Nanobody variants against glutaredoxin

The target is glutaredoxin from Pseudomonadota: MQHVKMYSTAICPYCLMAERLLSAKGVTTIEKRRVDLDPTLREEMITATGRRTVPQIFIGDVHVGGFDDLHQLERQGALETLLEDPSPEASAASVGRGPFNP

The starting nanobody, numbered sequentially along its chain, is: EVQLLESGGGEVQPGGSLRLSCAASGSIISNYDMSWYRQAPGKQREWVSSITTSGLTAYAESVKGRFTISRDNAKNTLYLQMSSLRAEDTAVYYCARHLRSGGMTGEDDLYWGQGTLVTVKP

The predicted pose of the binder on its target:
């Protein structure tokens, strides 16, 4: 199971909805970065994502986005796959398909 | 102008039930995510429940299984059905409409109602 990090605030229902959606997929631990408690974390979030809203969700090294982005992944059936630890070798194989598949 | 008017608050015994209503004007609430918040005396305002435009619902852990959020789009009205009420549920309850879906920057992303008082007698 990939590591999950989420920038959040206490009053944000979308943060709770995201947490609950992830929990339903087997995620038991989320690293919560509370931007309402530490202003440097809000700056970190904006620098890392270009977005000013919470939640902002990372699964492993992948920036998923906010709750709508997470929910879209789940509806597409791709969330479970992303939560599984994809091999770097599998990612490299996908990159090698370049000019054949524009 | 968006106006949200809460009603249905009052005094109730522990274990009792109340249904809060939030009548909206100046906005069609089916187009927006909607929330209930509450503020107990001397405490910070806290999130209680939300319903999204797609019908997803979420609840604070302290109220899960006891409160149910719903809306009637034909009446442009948001509801909170509260059951198994406890003394710690005593608070002013606020209806709120979200400016955006899927995220927020802070409380400035909300249009607030005036609140309705719920008192659960000890």
């Amino acid at each position: 199971m990939q590591h999950v990090k989420m920038y959040s605030t206490a009053i944000c229902p979308y943060c709770l909805m995201a947490e609950r959606l992830l929990s339903a997929k087997g995620v038991t631990t989320i690293e919560k970065r509370r931007v309402d408690l530490d202003p440097t974390l809000r700056e970190e979030m904006i620098t890392a994502t270009g977005r000013r809203t919470v939640p902002q969700i990372f699964i492993g090294d992948v920036h998923v986005g906010g709750f709508d982005d997470l929910h879209q992944l789940e509806r597409q059936g791709a969330l479970e796959t992303l939560l599984e630890d994809p091999s770097p070798e599998a990612s490299a194989a996908s990159v090698g398909r370049g000019p054949f598949n524009p | 102008e968006v106006q949200l008017l809460e009603s249905g608050g009052g005094e109730v015994q522990p274990g009792g039930s109340l249904r809060l209503s939030c009548a909206a004007s100046g906005s069609i609430i089916s187009n927006y995510d909607m929330s209930w918040y509450r503020q107990a005396p001397g405490k910070q305002r806290e999130w209680v429940s939300s319903i999204t435009t797609s019908g997803l619902t979420a609840y604070a852990e302290s109220v899960k299984g006891r409160f149910t959020i719903s809306r009637d789009n034909a009446k442009n009205t948001l509801y909170l059905q509260m059951s198994s009420l406890r003394a710690e549920d005593t608070a002013v309850y606020y209806c709120a409409r979200h400016l955006r879906s899927g995220g927020m920057t802070g409380e400035d992303d909300l249009y607030w109602g005036q609140g309705t008082l719920v008192t659960v007698k000890p």

Every structure here, and every gain, loss or lack of change in binding, is a computed estimate rather than a measurement.

Trial 1 combines Thr57Ile in CDR2 with Thr105Val in CDR3. Thr57 has no lasting target contact, while Thr105 rests against target Arg52 and Thr53 and hydrogen-bonds through its backbone to target Arg42. Should the pair be adopted, the target is predicted to be held more tightly, so this variant becomes the reference, the best design so far and the base for further mutations. Val105 keeps the same contacts and Ile57 adds none, leaving the gain unexplained.

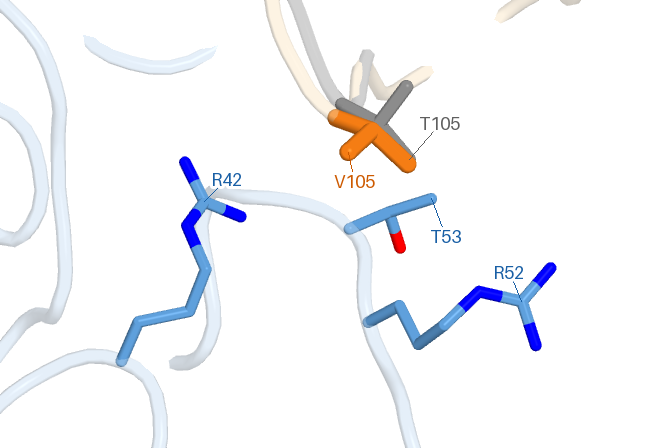
Thr105Val, with the old side chain gray, the new one orange, and target Arg42, Arg52 and Thr53 blue. The close-ups each come from a single predicted structure, whose polar contacts are dashed; some don't hold up in repeat predictions, and the text doesn't count them.

Trial 2 makes Gly103Val and Glu107Leu in CDR3. Gly103 only grazes target Tyr14, Thr53, Val54 and Pro55, and Glu107 lies against target Ile11. Under these mutations, predicted affinity goes up, and both join the reference. Val103 packs against target Thr53 and Val54, and Leu107 stays on Ile11. Binder Ser101 hydrogen-bonds to target Asp68 and binder Gly102 to the backbone of target Phe67, although binder Arg100 leaves Thr53 and Val105 loses its bond to Arg42. Better nonpolar packing at either mutated position may be responsible.

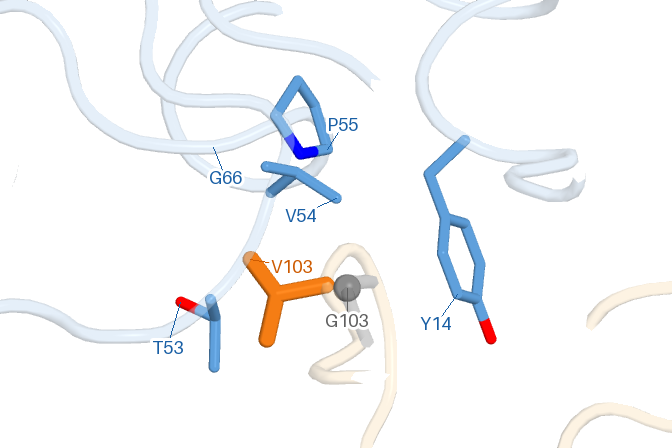
Gly103Val with target Tyr14, Thr53, Val54 and Pro55.

Trial 3 pairs His98Leu with Gly106Met in CDR3. His98 sits against target Pro13 and Tyr14 and hydrogen-bonds to the latter, while Gly106 brushes target Ile11. Following these mutations, the binder is expected to bind far less tightly, and the reference stands. No reliable complex emerges. Losing the histidine's hydrogen bond or the glycine's flexibility could be the cause.

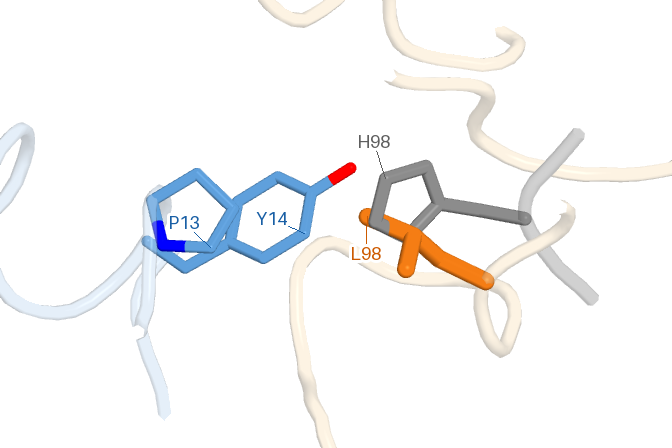
His98Leu with target Pro13 and Tyr14.

Trial 4 tests Ser35Thr in CDR1, where the serine just reaches target Pro13. In silico, the mutation should lower affinity sharply, and it is dropped. The binding geometry becomes uncertain, perhaps because this spot has no room for even one more methyl group.

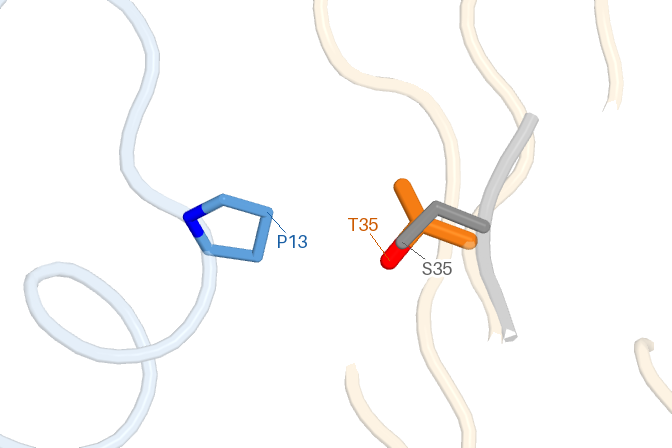
Ser35Thr beside target Pro13.

Trial 5 introduces Leu56Tyr in CDR2 and Ser101Met in CDR3. Leu56 contacts target Phe67 and His71, and Ser101 hydrogen-bonds to target Asp68. The binder with both is predicted to bind far less avidly than the reference, so neither is kept. Tyr56 lies against target Met17 and Phe67, while Met101 only skims target Tyr14 and Asp68. Methionine cannot replace a hydroxyl's bond to aspartate, a likely cost, though the tyrosine may contribute.

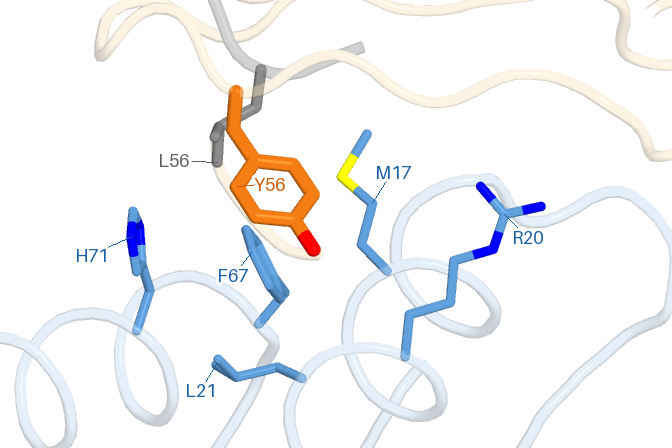
Leu56Tyr with target Met17, Phe67 and His71.

Trial 6 makes Arg100Lys and Gly102Thr in CDR3. Both original residues hydrogen-bond through their backbones, Arg100 to target Tyr14 and Gly102 to the backbone of target Phe67. Introduced into this binder, the pair is a major setback for predicted binding and is set aside. The variant has no dependable placement on the target. Branched threonine may distort a turn that glycine permits, but its effect cannot be separated from the lysine's.

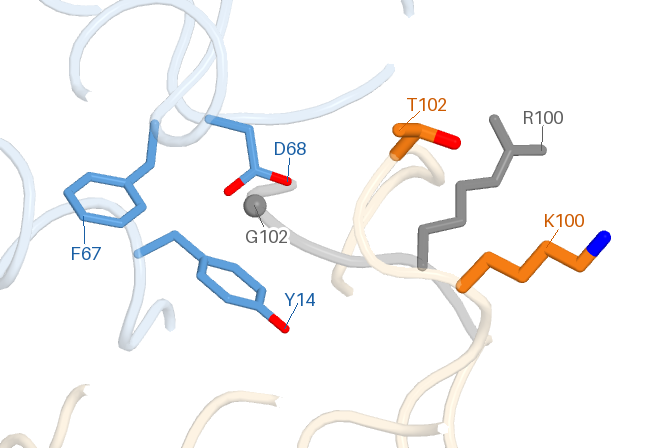
Arg100Lys and Gly102Thr, overlaid on the reference pose, with target Tyr14, Phe67 and Asp68.

Trial 7 combines Asp33Tyr in CDR1 with Gly106Leu in CDR3. Asp33 both touches and hydrogen-bonds to target Tyr14, and Gly106 lightly meets target Ile11. Should these be adopted, the target is expected to be held far more weakly, so the reference is unchanged. The new contacts cannot be assigned. Both mutations add bulk and one removes a hydrogen-bonding carboxylate, and either effect could matter.

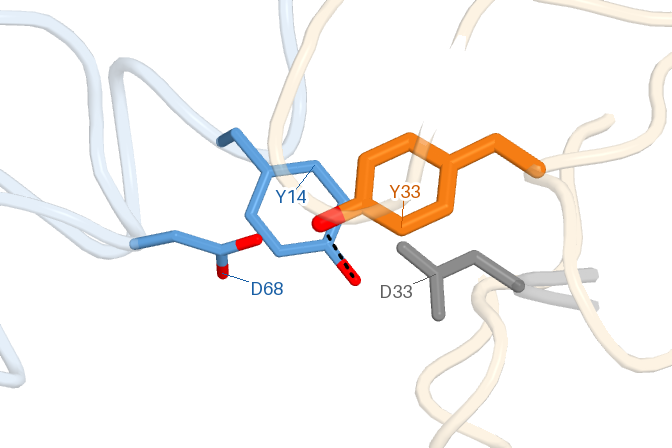
Asp33Tyr with target Tyr14 and Asp68.

Trial 8 tests Ala58Arg in CDR2, where alanine rests on Met17 in a target helix. Under this mutation, computed affinity goes down steeply, and alanine stays. No convincing complex forms, plausibly because a long, charged side chain fits poorly where a methyl group meets a nonpolar surface.

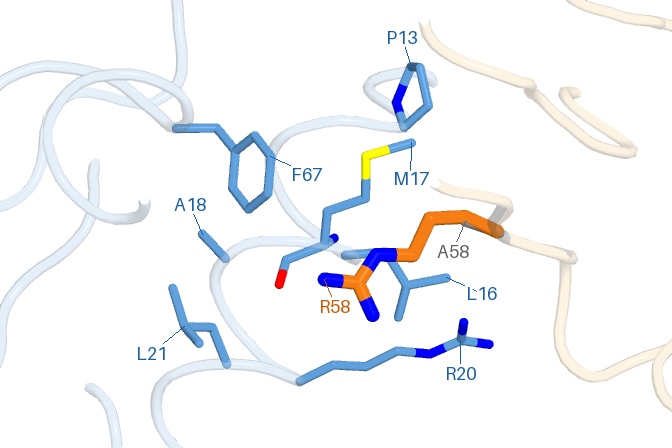
Ala58Arg, overlaid on the reference pose, with target Leu16, Met17 and Arg20.

Trial 9 pairs Ala58Lys in CDR2 with Arg100His in CDR3, changing the residues that meet target Met17 and Tyr14, respectively. Following these mutations, the binder is predicted to bind much less tightly, and both are discarded. Its position on the target is unresolved. The result fits an intolerance of long, positive side chains at position 58, although His100 may also hurt.

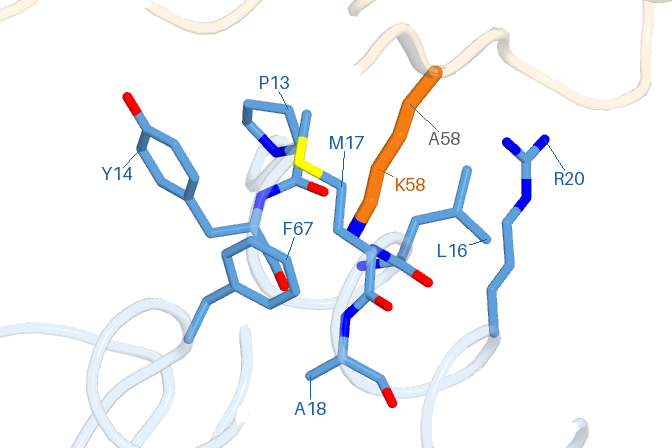
Ala58Lys, overlaid on the reference pose, with target Pro13, Met17 and Arg20.

Trial 10 makes Val105Asn in CDR3, where valine now contacts only target Thr53. In silico, the mutation should raise affinity, and it enters the reference. Asn105 lies against both Arg52 and Thr53 of the target, and binder Arg100 regains its contact with Thr53. An amide may suit this polar target loop better than valine does, though no new hydrogen bond appears.

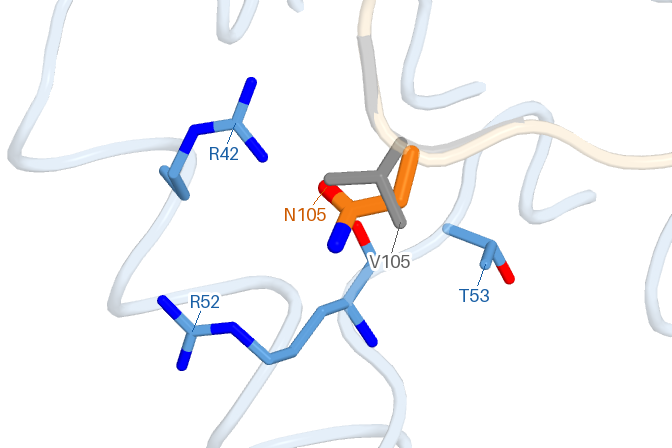
Val105Asn with target Arg42, Arg52 and Thr53.

Trial 11 introduces Arg100Asn and Asn105Trp in CDR3. Arg100 bonds to target Tyr14 and touches target Thr53, while Asn105 meets target Arg52 and Thr53. The binder with this pair is expected to bind far less avidly than the reference, which is retained. There is no trustworthy structure to inspect. Tryptophan may be too large here, or the long arginine side chain may be missed.

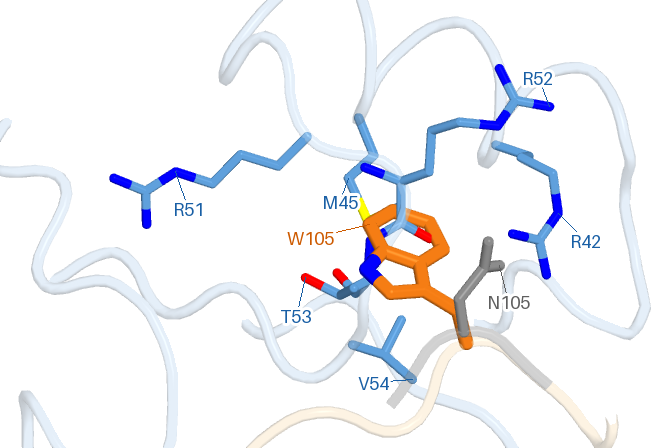
Asn105Trp, overlaid on the reference pose, with target Arg42, Arg52 and Thr53.

Trial 12 combines Leu56Ile in CDR2 with Met104Tyr in CDR3. Leu56 touches target Phe67, while Met104 sits against target Cys12 and shares a backbone hydrogen bond with target Val54. Introduced together, the mutations are a setback for modelled binding and are not kept. Ile56 reaches target Met17, Phe67 and His71, and Tyr104 keeps the backbone bond but trades Cys12 for target Tyr14. Binder Tyr37 loses its bond to the backbone of target Ile11, and binder Ser50 and His98 come off target Pro13. The rigid ring may shift the binder enough to loosen these contacts, though Ile56 could share the blame.

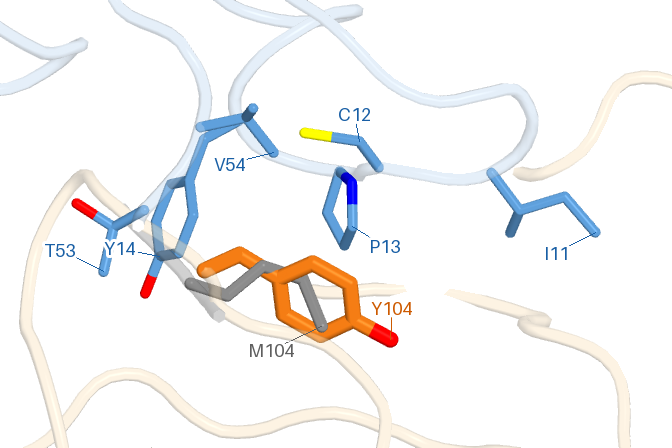
Met104Tyr with target Cys12, Pro13, Tyr14 and Val54.

Trial 13 tests His98Leu alone, replacing the CDR3 histidine that contacts target Pro13 and hydrogen-bonds to target Tyr14. Should it be adopted, the target is predicted to be held far more weakly, so histidine remains. Leu98 still touches Tyr14 but loses both the bond and Pro13. Binder Met104 picks up Pro13, while binder Trp47 leaves target Ile11 and Asn105 leaves target Thr53. This mutation is thus costly even without Gly106Met, probably because leucine lacks histidine's flat, hydrogen-bonding ring.

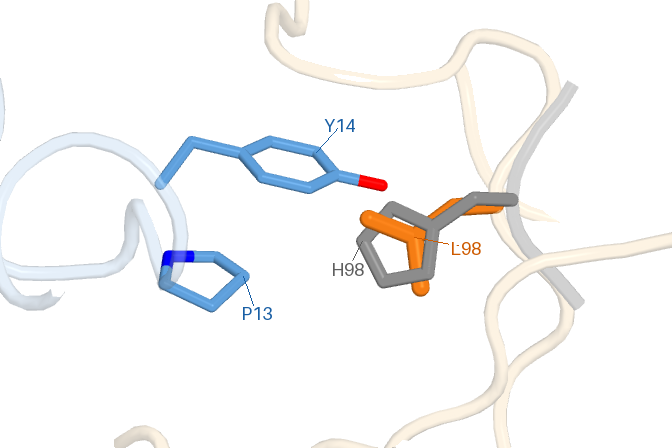
His98Leu beside target Pro13 and Tyr14.

Trial 14 makes Arg100Ile and Asn105Gly in CDR3. Both original residues touch target Thr53, with Arg100 also bonding to target Tyr14 and Asn105 reaching target Arg52. Under this pair, predicted affinity goes down, and the reference holds. Ile100 preserves the backbone bond but loses Thr53, and Gly105 only grazes target Arg42, Arg52 and Thr53. Thinner packing around Thr53 is the likely reason.

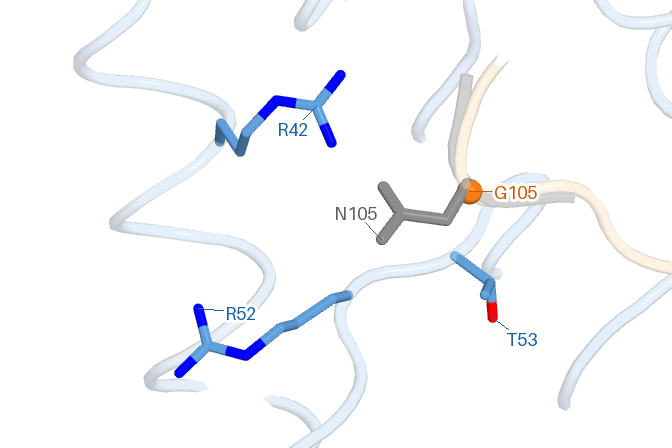
Asn105Gly with target Arg42, Arg52 and Thr53.

Trial 15 tests Ser101Asn in CDR3, at the serine that hydrogen-bonds to target Asp68. Following this mutation, the binder is expected to bind far less tightly, and serine is kept. The bound arrangement is uncertain. Asparagine can also donate a hydrogen bond, so serine's small size and short reach probably matter as well as its polarity.

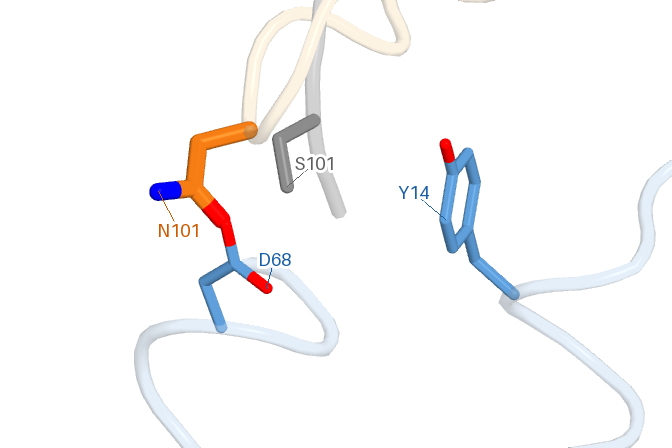
Ser101Asn, overlaid on the reference pose, with target Tyr14 and Asp68.

Trial 16 pairs Asp33Leu in CDR1 with Leu107Trp in CDR3. Asp33 lies against target Tyr14 and hydrogen-bonds to it, and Leu107 rests on target Ile11. Introduced into this binder, the pair is a large setback for predicted binding and is rejected. No reliable contacts can be read. Leucine cannot reproduce the aspartate's hydrogen bond, and tryptophan may crowd Ile11.

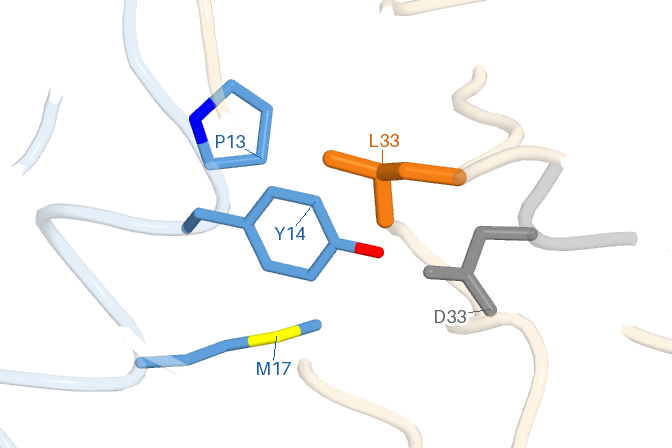
Asp33Leu with target Pro13, Tyr14 and Met17.

The best design overall is the reference from trial 10, which is predicted to bind far better than the start and has a confidently modelled interface. It differs from the start by Thr57Ile, Gly103Val, Thr105Asn and Glu107Leu.

Its sequence is: EVQLLESGGGEVQPGGSLRLSCAASGSIISNYDMSWYRQAPGKQREWVSSITTSGLIAYAESVKGRFTISRDNAKNTLYLQMSSLRAEDTAVYYCARHLRSGVMNGLDDLYWGQGTLVTVKP

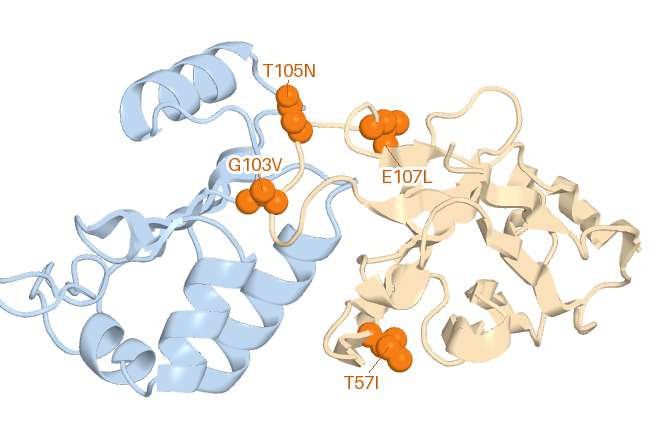
The whole final complex, with the target pale blue, the binder pale orange and the side chains that differ from the start as orange spheres.

The predictions favor a binder that surrounds target Pro13 and Tyr14, with Asp33 and His98 hydrogen-bonding to the tyrosine and Trp47 and Ser50 against the proline. They also favor serine at binder position 101, facing target Asp68, and a CDR3 whose backbone bonds from Arg100, Gly102 and Met104 to target Tyr14, Phe67 and Val54, respectively. Moderately sized nonpolar side chains supply much of the packing, with binder Val103 on target Thr53 and Val54, Met104 on target Cys12, Leu107 on target Ile11 and Leu56 on target Phe67. Beside target Arg52 and Thr53, asparagine is preferred to valine at binder position 105.

The clearest things to avoid are enlarging binder Ser35, Ala58 or Ser101 and replacing His98 with leucine, since a single mutation at each sharply lowers predicted binding. Replacing Asp33, Arg100, Gly102 or Gly106, or putting large aromatic residues at binder positions 56, 104, 105 or 107, also looks unfavorable, although that evidence comes only from paired mutations.